The target is the ribonuclease P protein component from Tepidimonas.

Target sequence: MVRARPVPPSSPTLTHARVQPLRRRAQFEAVLASPPMVQTAHFALHGRLWSADDAAWRATFGAPGPWLGLVVPRRWARRAVTRNAIKRQVRAVAALHPPPAGAWVVRLKRAWPTSEFPSATSAPLRRAVRAELLQLLAQRLPQRLTAHRAQEPAC

Starting minibinder sequence: MSEYFRKELAELIKEYFKENPDVLDKLMSSDAESPEEIVEKLIELIKESGGDEELLELIESAVENGKSSAVYAVVRIAFLEEEGDYD

Modelled complex:
Amino acid sequence: MVRARPVPPSSPTLTHARVQPLRRRAQFEAVLASPPMVQTAHFALHGRLWSADDAAWRATFGAPGPWLGLVVPRRWARRAVTRNAIKRQVRAVAALHPPPAGAWVVRLKRAWPTSEFPSATSAPLRRAVRAELLQLLAQRLPQRLTAHRAQEPAC
Amino acid sequence: MSEYFRKELAELIKEYFKENPDVLDKLMSSDAESPEEIVEKLIELIKESGGDEELLELIESAVENGKSSAVYAVVRIAFLEEEGDYD
């Protein structure tokens, strides 16, 4: 019997989970109540892992998720076309690398300098955004979750 | 932390960020990773921006009583209200 890594279950949640959008302000508040789980230079990822023992979960989120919310402040991306491009990239990367069951918020926390990225939707900006989101969701989050699981009792 | 204390703190923090948007920006862009670090950064930023004696007293009292997570939760609410645009 092994507890360090779950046996690949036939559970639909683990093999075919679709990321679903957070809808309500209370859901964003509940996720943002914790500090970022992982960060990059321009993004923070907040998360609350699903637990069957969390009595408040069903009232706040319903199903285990994964749920995803986006916070892309105007102070860091002044033009709406830029904000929408970032949101599309967050959704695309999260679809390729879904976080585990739980509720998650990706938050833009810093602007890209206009001296380096003068165009709001330029190919260089899109590549920089994509690379950082892959770092956040495909590298740093899995590494953090693996480190967290390594602290559980060995089987 | 009492509901009255939390409500009063929330109102003071919201008004402070409205008057000092650069503090909110610096706080939300920091690399701080824990409620304690974030609240300590907030205290530092308030002091650097000319201070606010009433607000600092409430925040520092809350920290002294081990309530940094509660202060952080109030900050997150104020941030979302000021942001207004989330999806």

All structures here are predictions, and every effect on binding is judged by scoring the modelled interface, with nothing measured.

## Mutant 1: D25P/D31P

The starting design is the first reference. Its Asp25, in helix 2, forms a salt bridge with target Arg75 and lies against target Trp76, while Asp31, in the following loop, pairs with target Lys109 and Arg110.

The mutant is inferior by the score and yields no reliable model of the complex. Two acids that complement a basic surface are gone, and proline may also distort helix 2.

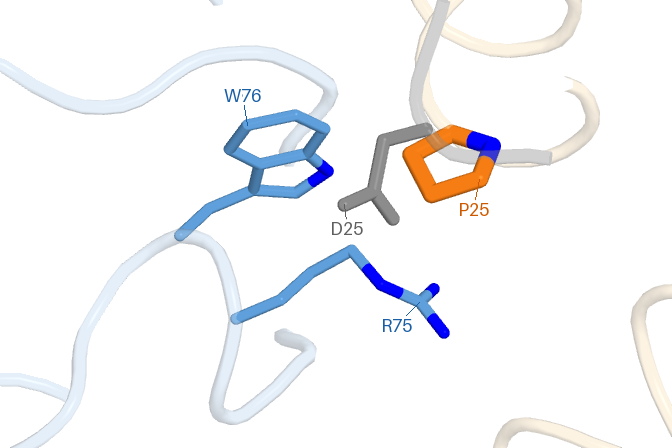
D25P near target Arg75 and Trp76, with the old side chain in gray, the new one in orange and target residues in blue. Throughout, dashed lines are the polar contacts of just the one model drawn; the text counts only contacts that most of the models share.

## Mutant 2: Y72T/D87I

Binder Tyr72, in helix 5, rests on target Ala33, Ser34 and Pro35. The terminal Asp87 forms salt bridges with target Lys87 and Arg91 and a main-chain hydrogen bond with target Leu70.

By the score this pair is far inferior, and its placement is uncertain. Isoleucine removes a side-chain charge and β-branched threonine suits helices poorly, so either could be responsible.

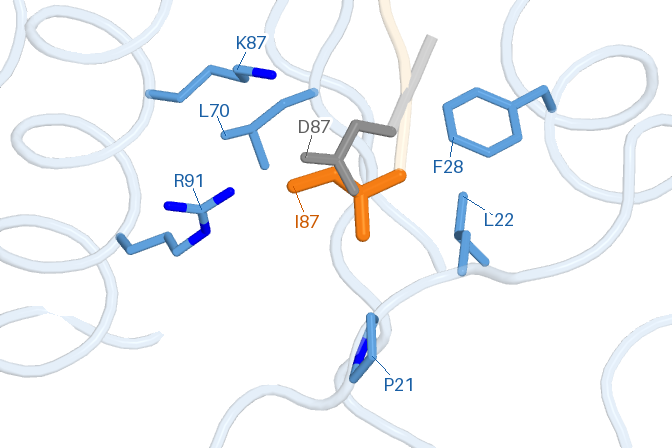
D87I with target Leu70, Lys87 and Arg91.

## Mutant 3: L24M/Y72W

Leu24, in binder helix 2, only grazes target Arg75. Tyr72 covers target residues 33 to 35.

The score is essentially unchanged, so the reference stays. Met24 remains peripheral. Trp72 lies on target Ser34, Pro35 and Pro36 and hydrogen-bonds to the backbone of target Leu32 and Ala33. A larger ring apparently fits, but the added contacts bring no net gain in this pair.

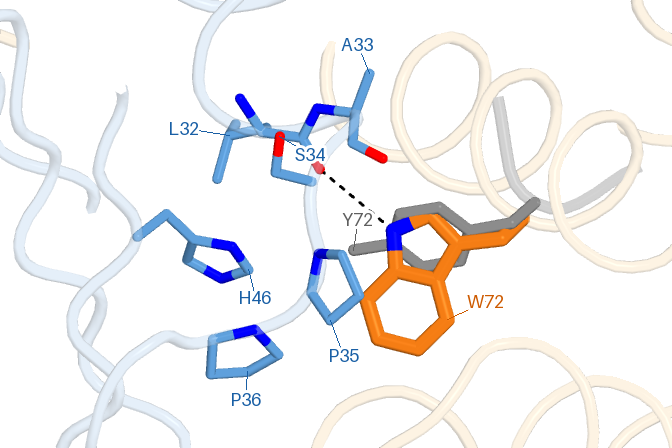
Y72W beside the target stretch from Leu32 to Pro36.

## Mutant 4: L24H/E33I/E83T

Binder Leu24 skims target Arg75, and the loop residue Glu33 is marginally in contact with target Pro35, Pro36 and Gln39. Glu83, in helix 5, sits against target Pro73 and pairs with target Arg75.

This mutant is inferior by the score, with no dependable pose. Loss of the Glu83 salt bridge is a plausible cause, though it is not tested alone.

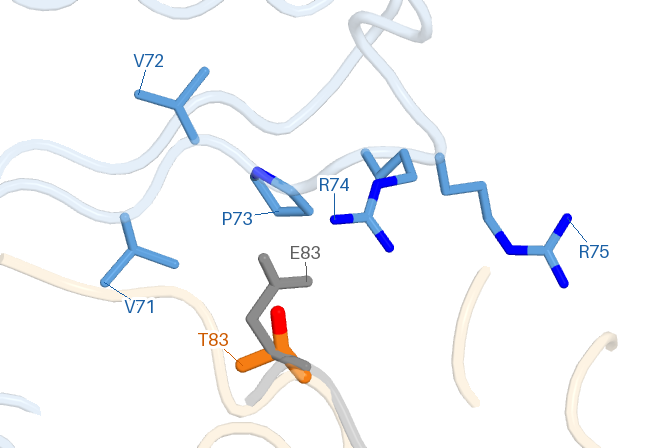
E83T next to target Pro73, Arg74 and Arg75.

## Mutant 5: I77N/Y86E

Ile77, in binder helix 5, leans on target Glu29. Tyr86, in the tail, contacts target Arg25 and Phe28.

The mutant scores about level with the reference and is not kept. Asn77 just reaches target Arg25, and Glu86 lies against target Phe28 and Val71. Binder Ser29 trades its contact with target Trp76 for a hydrogen bond to the target Lys109 backbone. Such rearrangements may offset the lost hydrophobic surface.

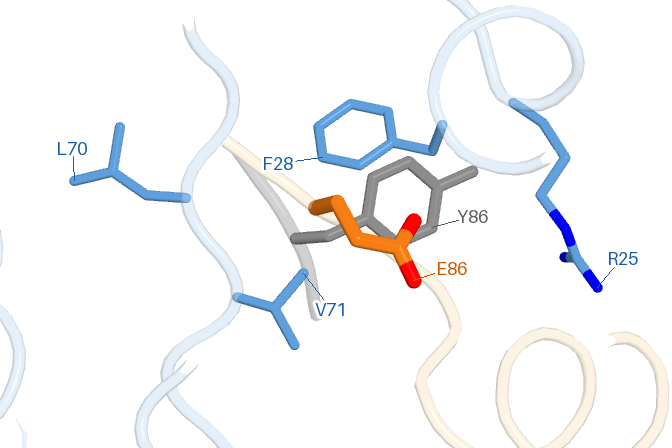
Y86E among target Arg25, Phe28 and Val71.

## Mutant 6: Y72F/E83K/Y86L

Binder Tyr72 lies over target residues 33 to 35, Glu83 pairs with target Arg75, and Tyr86 meets target Arg25 and Phe28.

The combination is inferior by the score and cannot be placed with confidence. Charge reversal is the likeliest problem, since Lys83 would face an arginine, but the tyrosine replacements may contribute.

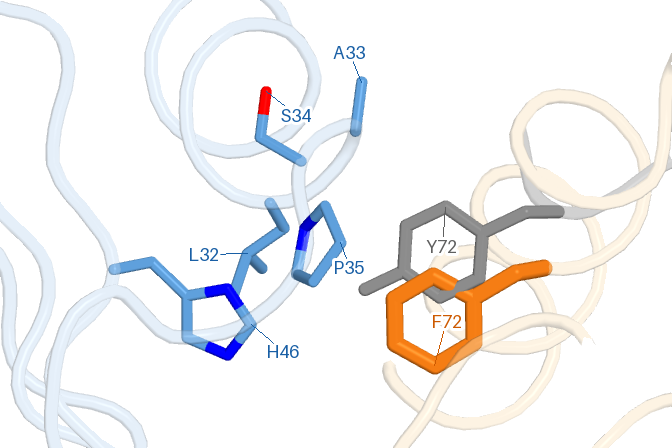
Y72F with target Ala33, Ser34 and Pro35.

## Mutant 7: Y72P/E83D

Binder Tyr72 again starts on target residues 33 to 35, and Glu83 on target Pro73 and Arg75.

The result is inferior by the score, and the modelled arrangement is unreliable. Aspartate keeps the charge with a shorter reach, whereas proline removes a backbone hydrogen-bond donor from helix 5. Proline seems the more disruptive substitution.

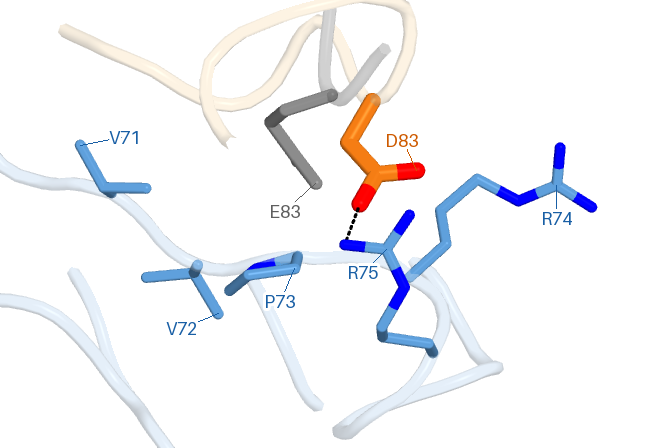
E83D beside target Pro73 and Arg75.

## Mutant 8: E33G/R76H/D85F

Binder Glu33 is at the fringe of target Pro35, Pro36 and Gln39. Arg76, in helix 5, rests on target Leu32, and Asp85, in the tail, pairs with target Arg83 and Lys87.

This mutant is superior by the score and becomes the reference. Gly33 stays peripheral, His76 keeps the Leu32 contact, and Phe85 settles on target Phe28 and Val71. Binder Tyr86 shifts from target Phe28 to hydrogen-bond with target Glu29, while binder Asp87 loses its bonds to target Leu70 and Lys87. Covering a hydrophobic patch may outweigh the lost salt bridges, and removing an arginine may help against so basic a target. The individual effects are unresolved.

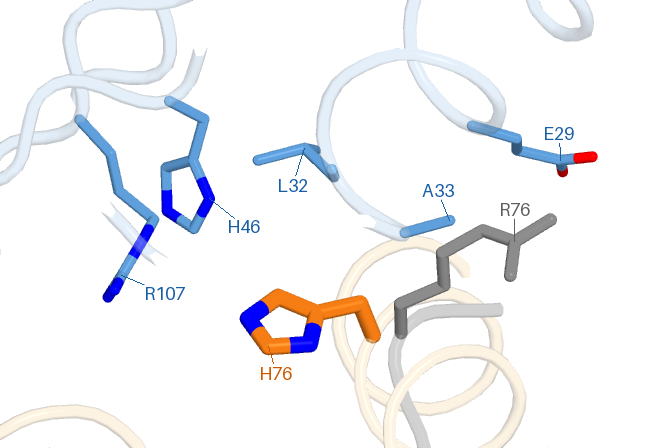
R76H with target Leu32, His46 and Arg107.

## Mutant 9: L24K/I77H/E83Q

Binder Leu24 now packs against target Arg75, the partner of Glu83, and Ile77 touches target Glu29.

The score marks this mutant as far inferior, and no trustworthy pose emerges. Adding a positive charge near target Arg75 while neutralizing its acidic partner probably makes that region repulsive. The role of His77 is unclear.

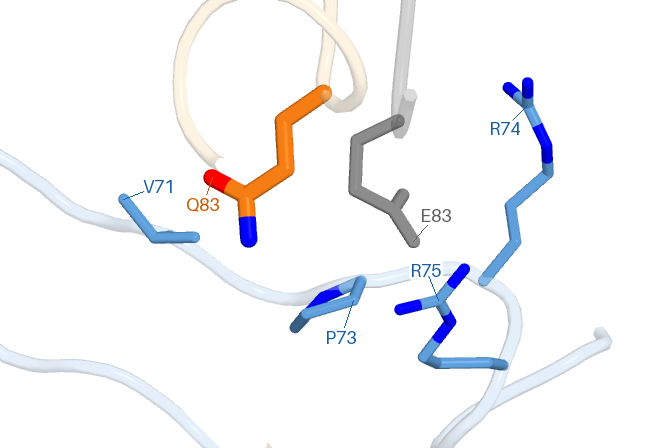
E83Q overlaid on the reference pose, near target Pro73 and Arg75.

## Mutant 10: S29L

Ser29, in binder helix 2, nestles against target Trp76 and makes a backbone hydrogen bond with target Arg110.

This single substitution is far inferior by the score and leaves the docking uncertain. The position likely needs a small side chain, with leucine too bulky for such a close approach.

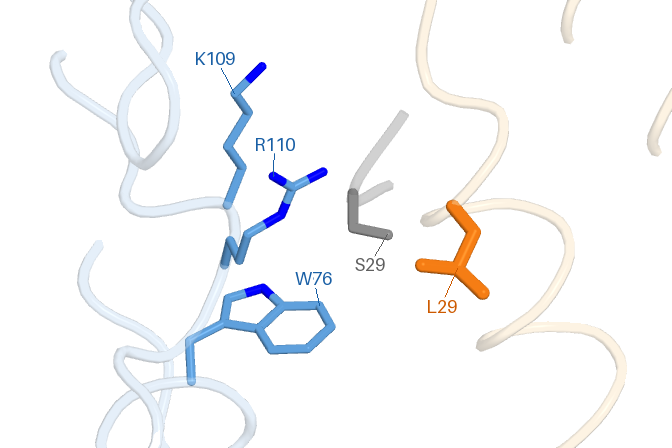
S29L among target Trp76, Lys109 and Arg110.

## Mutant 11: Y72A

The ring of binder Tyr72 still covers target Ala33, Ser34 and Pro35.

Superior by the score, the mutant takes over as reference. Ala72 makes no consistent target contact, but binder Met28 now packs against target Arg107, and binder Ser30 and His76 gain backbone hydrogen bonds with target Lys109 and Leu32, respectively. Binder Phe79, Phe85 and Tyr86 each lose an interaction. The ring is dispensable in this background, perhaps because helix-friendly alanine lets the binder settle differently.

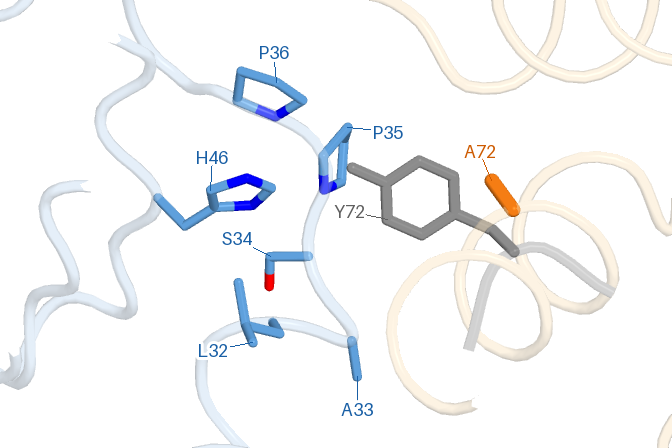
Y72A opposite target Ala33, Ser34 and Pro35.

## Mutant 12: M28I/I77L

Met28, in binder helix 2, lies along target Arg107 and makes a backbone hydrogen bond with it. Ile77 contacts target Glu29.

Conservative as they look, the substitutions are far inferior by the score and give no credible pose. Branched isoleucine may fit poorly where flexible methionine lay. The earlier tolerance of Asn77 points toward position 28, without proving it.

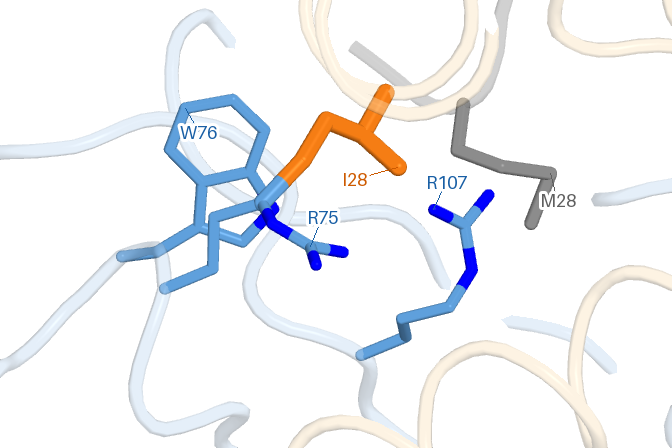
M28I with target Arg75, Trp76 and Arg107.

## Mutant 13: P35A/H76M

Binder Pro35, in helix 3, meets the target's own Pro35. Binder His76 contacts target Leu32 and His46 and hydrogen-bonds to the Leu32 backbone.

The pair is superior by the score and is carried forward. Ala35 has only a faint contact, and Met76 packs on target Leu32 without the hydrogen bond. Binder Phe79 moves from target Val71 and Arg107 to Pro73 and Arg75, and binder Leu80 from target Phe28 to Val71. Methionine may suit the nonpolar leucine better, although Ala35 could share the credit.

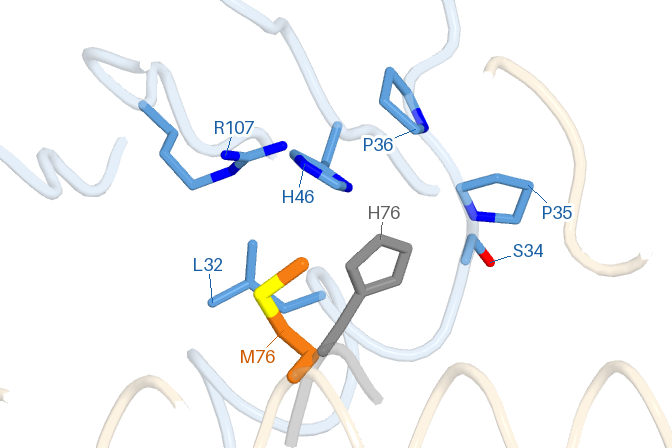
H76M with target Leu32, His46 and Arg107.

## Mutant 14: L24E/S34H/E83L

Binder Leu24 rests on target Arg75, and the loop residue Ser34 brushes target Pro35. Glu83 contacts target Pro73, hydrogen-bonds to the target Arg74 backbone and pairs with target Arg75.

The mutant proves far inferior by the score, with an ill-defined complex. Leucine can make neither polar bond, and an acid at position 24 evidently does not rescue this combination.

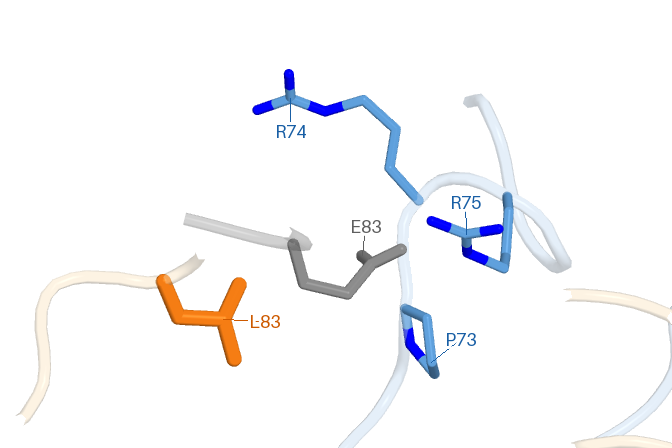
E83L overlaid on the reference pose, with target Pro73, Arg74 and Arg75.

## Mutant 15: G33E/E83D

Binder Gly33 lies at the edge of target Pro35, Pro36 and Gln39, while Glu83 engages target residues 73 to 75.

By the score the mutant is inferior. The restored Glu33 remains marginal. Asp83 keeps the Arg75 salt bridge but loses target Pro73 and Arg74, and binder Phe79 and Leu80 revert toward their earlier partners. Either the shorter acid or the loss of glycine's flexibility could cause this shift.

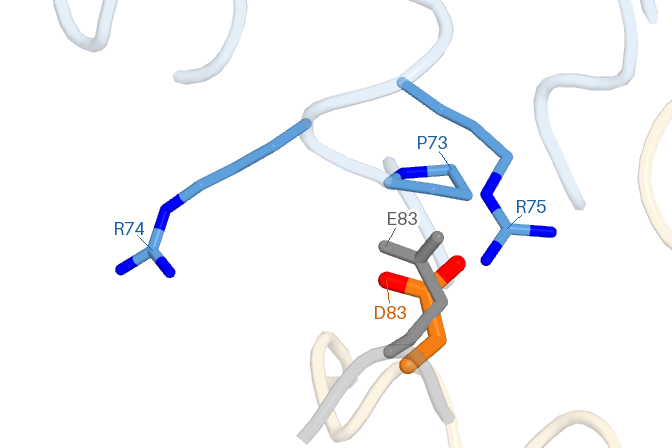
E83D with target Pro73, Arg74 and Arg75.

## Mutant 16: A72Y/E83D

Binder Ala72 has no lasting target contact, and Glu83 again engages target residues 73 to 75.

This mutant is superior by the score and replaces the reference. Tyr72 regains target Ala33, Ser34 and Pro35. Asp83 lacks the Arg74 hydrogen bond but holds both Pro73 and the Arg75 salt bridge. Since Y72A helped earlier and E83D appeared in inferior mutants, their value probably depends on the surrounding residues.

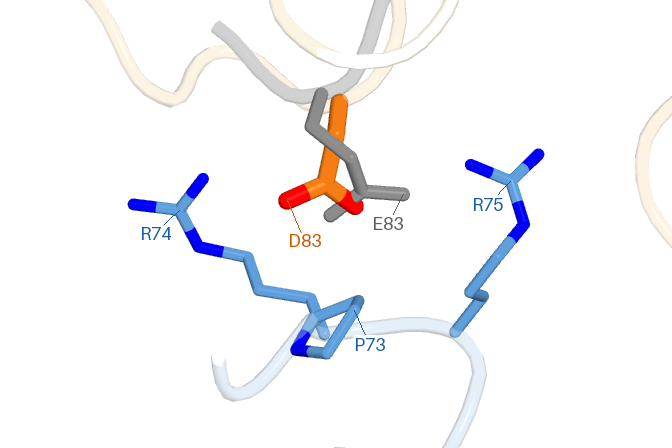
E83D facing target Pro73, Arg74 and Arg75.

## The resulting design

Mutant 16 is the best overall, far superior to the start by the score, with a confidently predicted interface. Its net substitutions are E33G/P35A/R76M/E83D/D85F.

Final sequence: MSEYFRKELAELIKEYFKENPDVLDKLMSSDAGSAEEIVEKLIELIKESGGDEELLELIESAVENGKSSAVYAVVMIAFLEEDGFYD

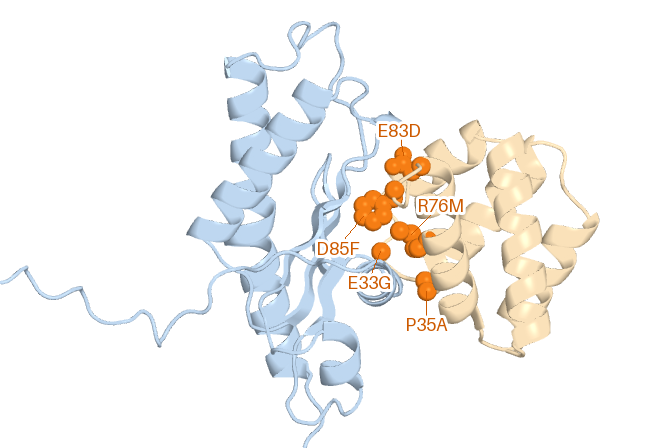
The whole final complex, with the target in pale blue, the binder in pale orange and side chains that differ from the start as orange spheres.

## What the predictions favor

The predictions favor acids facing the target's basic residues: binder Asp25 and an acid at 83 for target Arg75, Asp31 for target Lys109 and Arg110, and Glu81 for target Arg25. Every mutant without an acid at 83 is inferior, though each carries other substitutions. Helix 2 appears to need a small residue at 29, beside target Trp76, and is best left with Met28 near target Arg107.

Helix 5 and the tail supply most of the nonpolar contacts. Binder Met76 and Leu80 cover target Leu32, Phe79 meets target Pro73, and Phe85 lies on target Phe28 and Val71. Position 72 accepts an aromatic ring over target residues 33 to 35, or alanine, depending on the background.

The models argue against bulk at 29 and, less directly, against β-branching at 28, proline in the contacting helices and positive charge near target Arg75.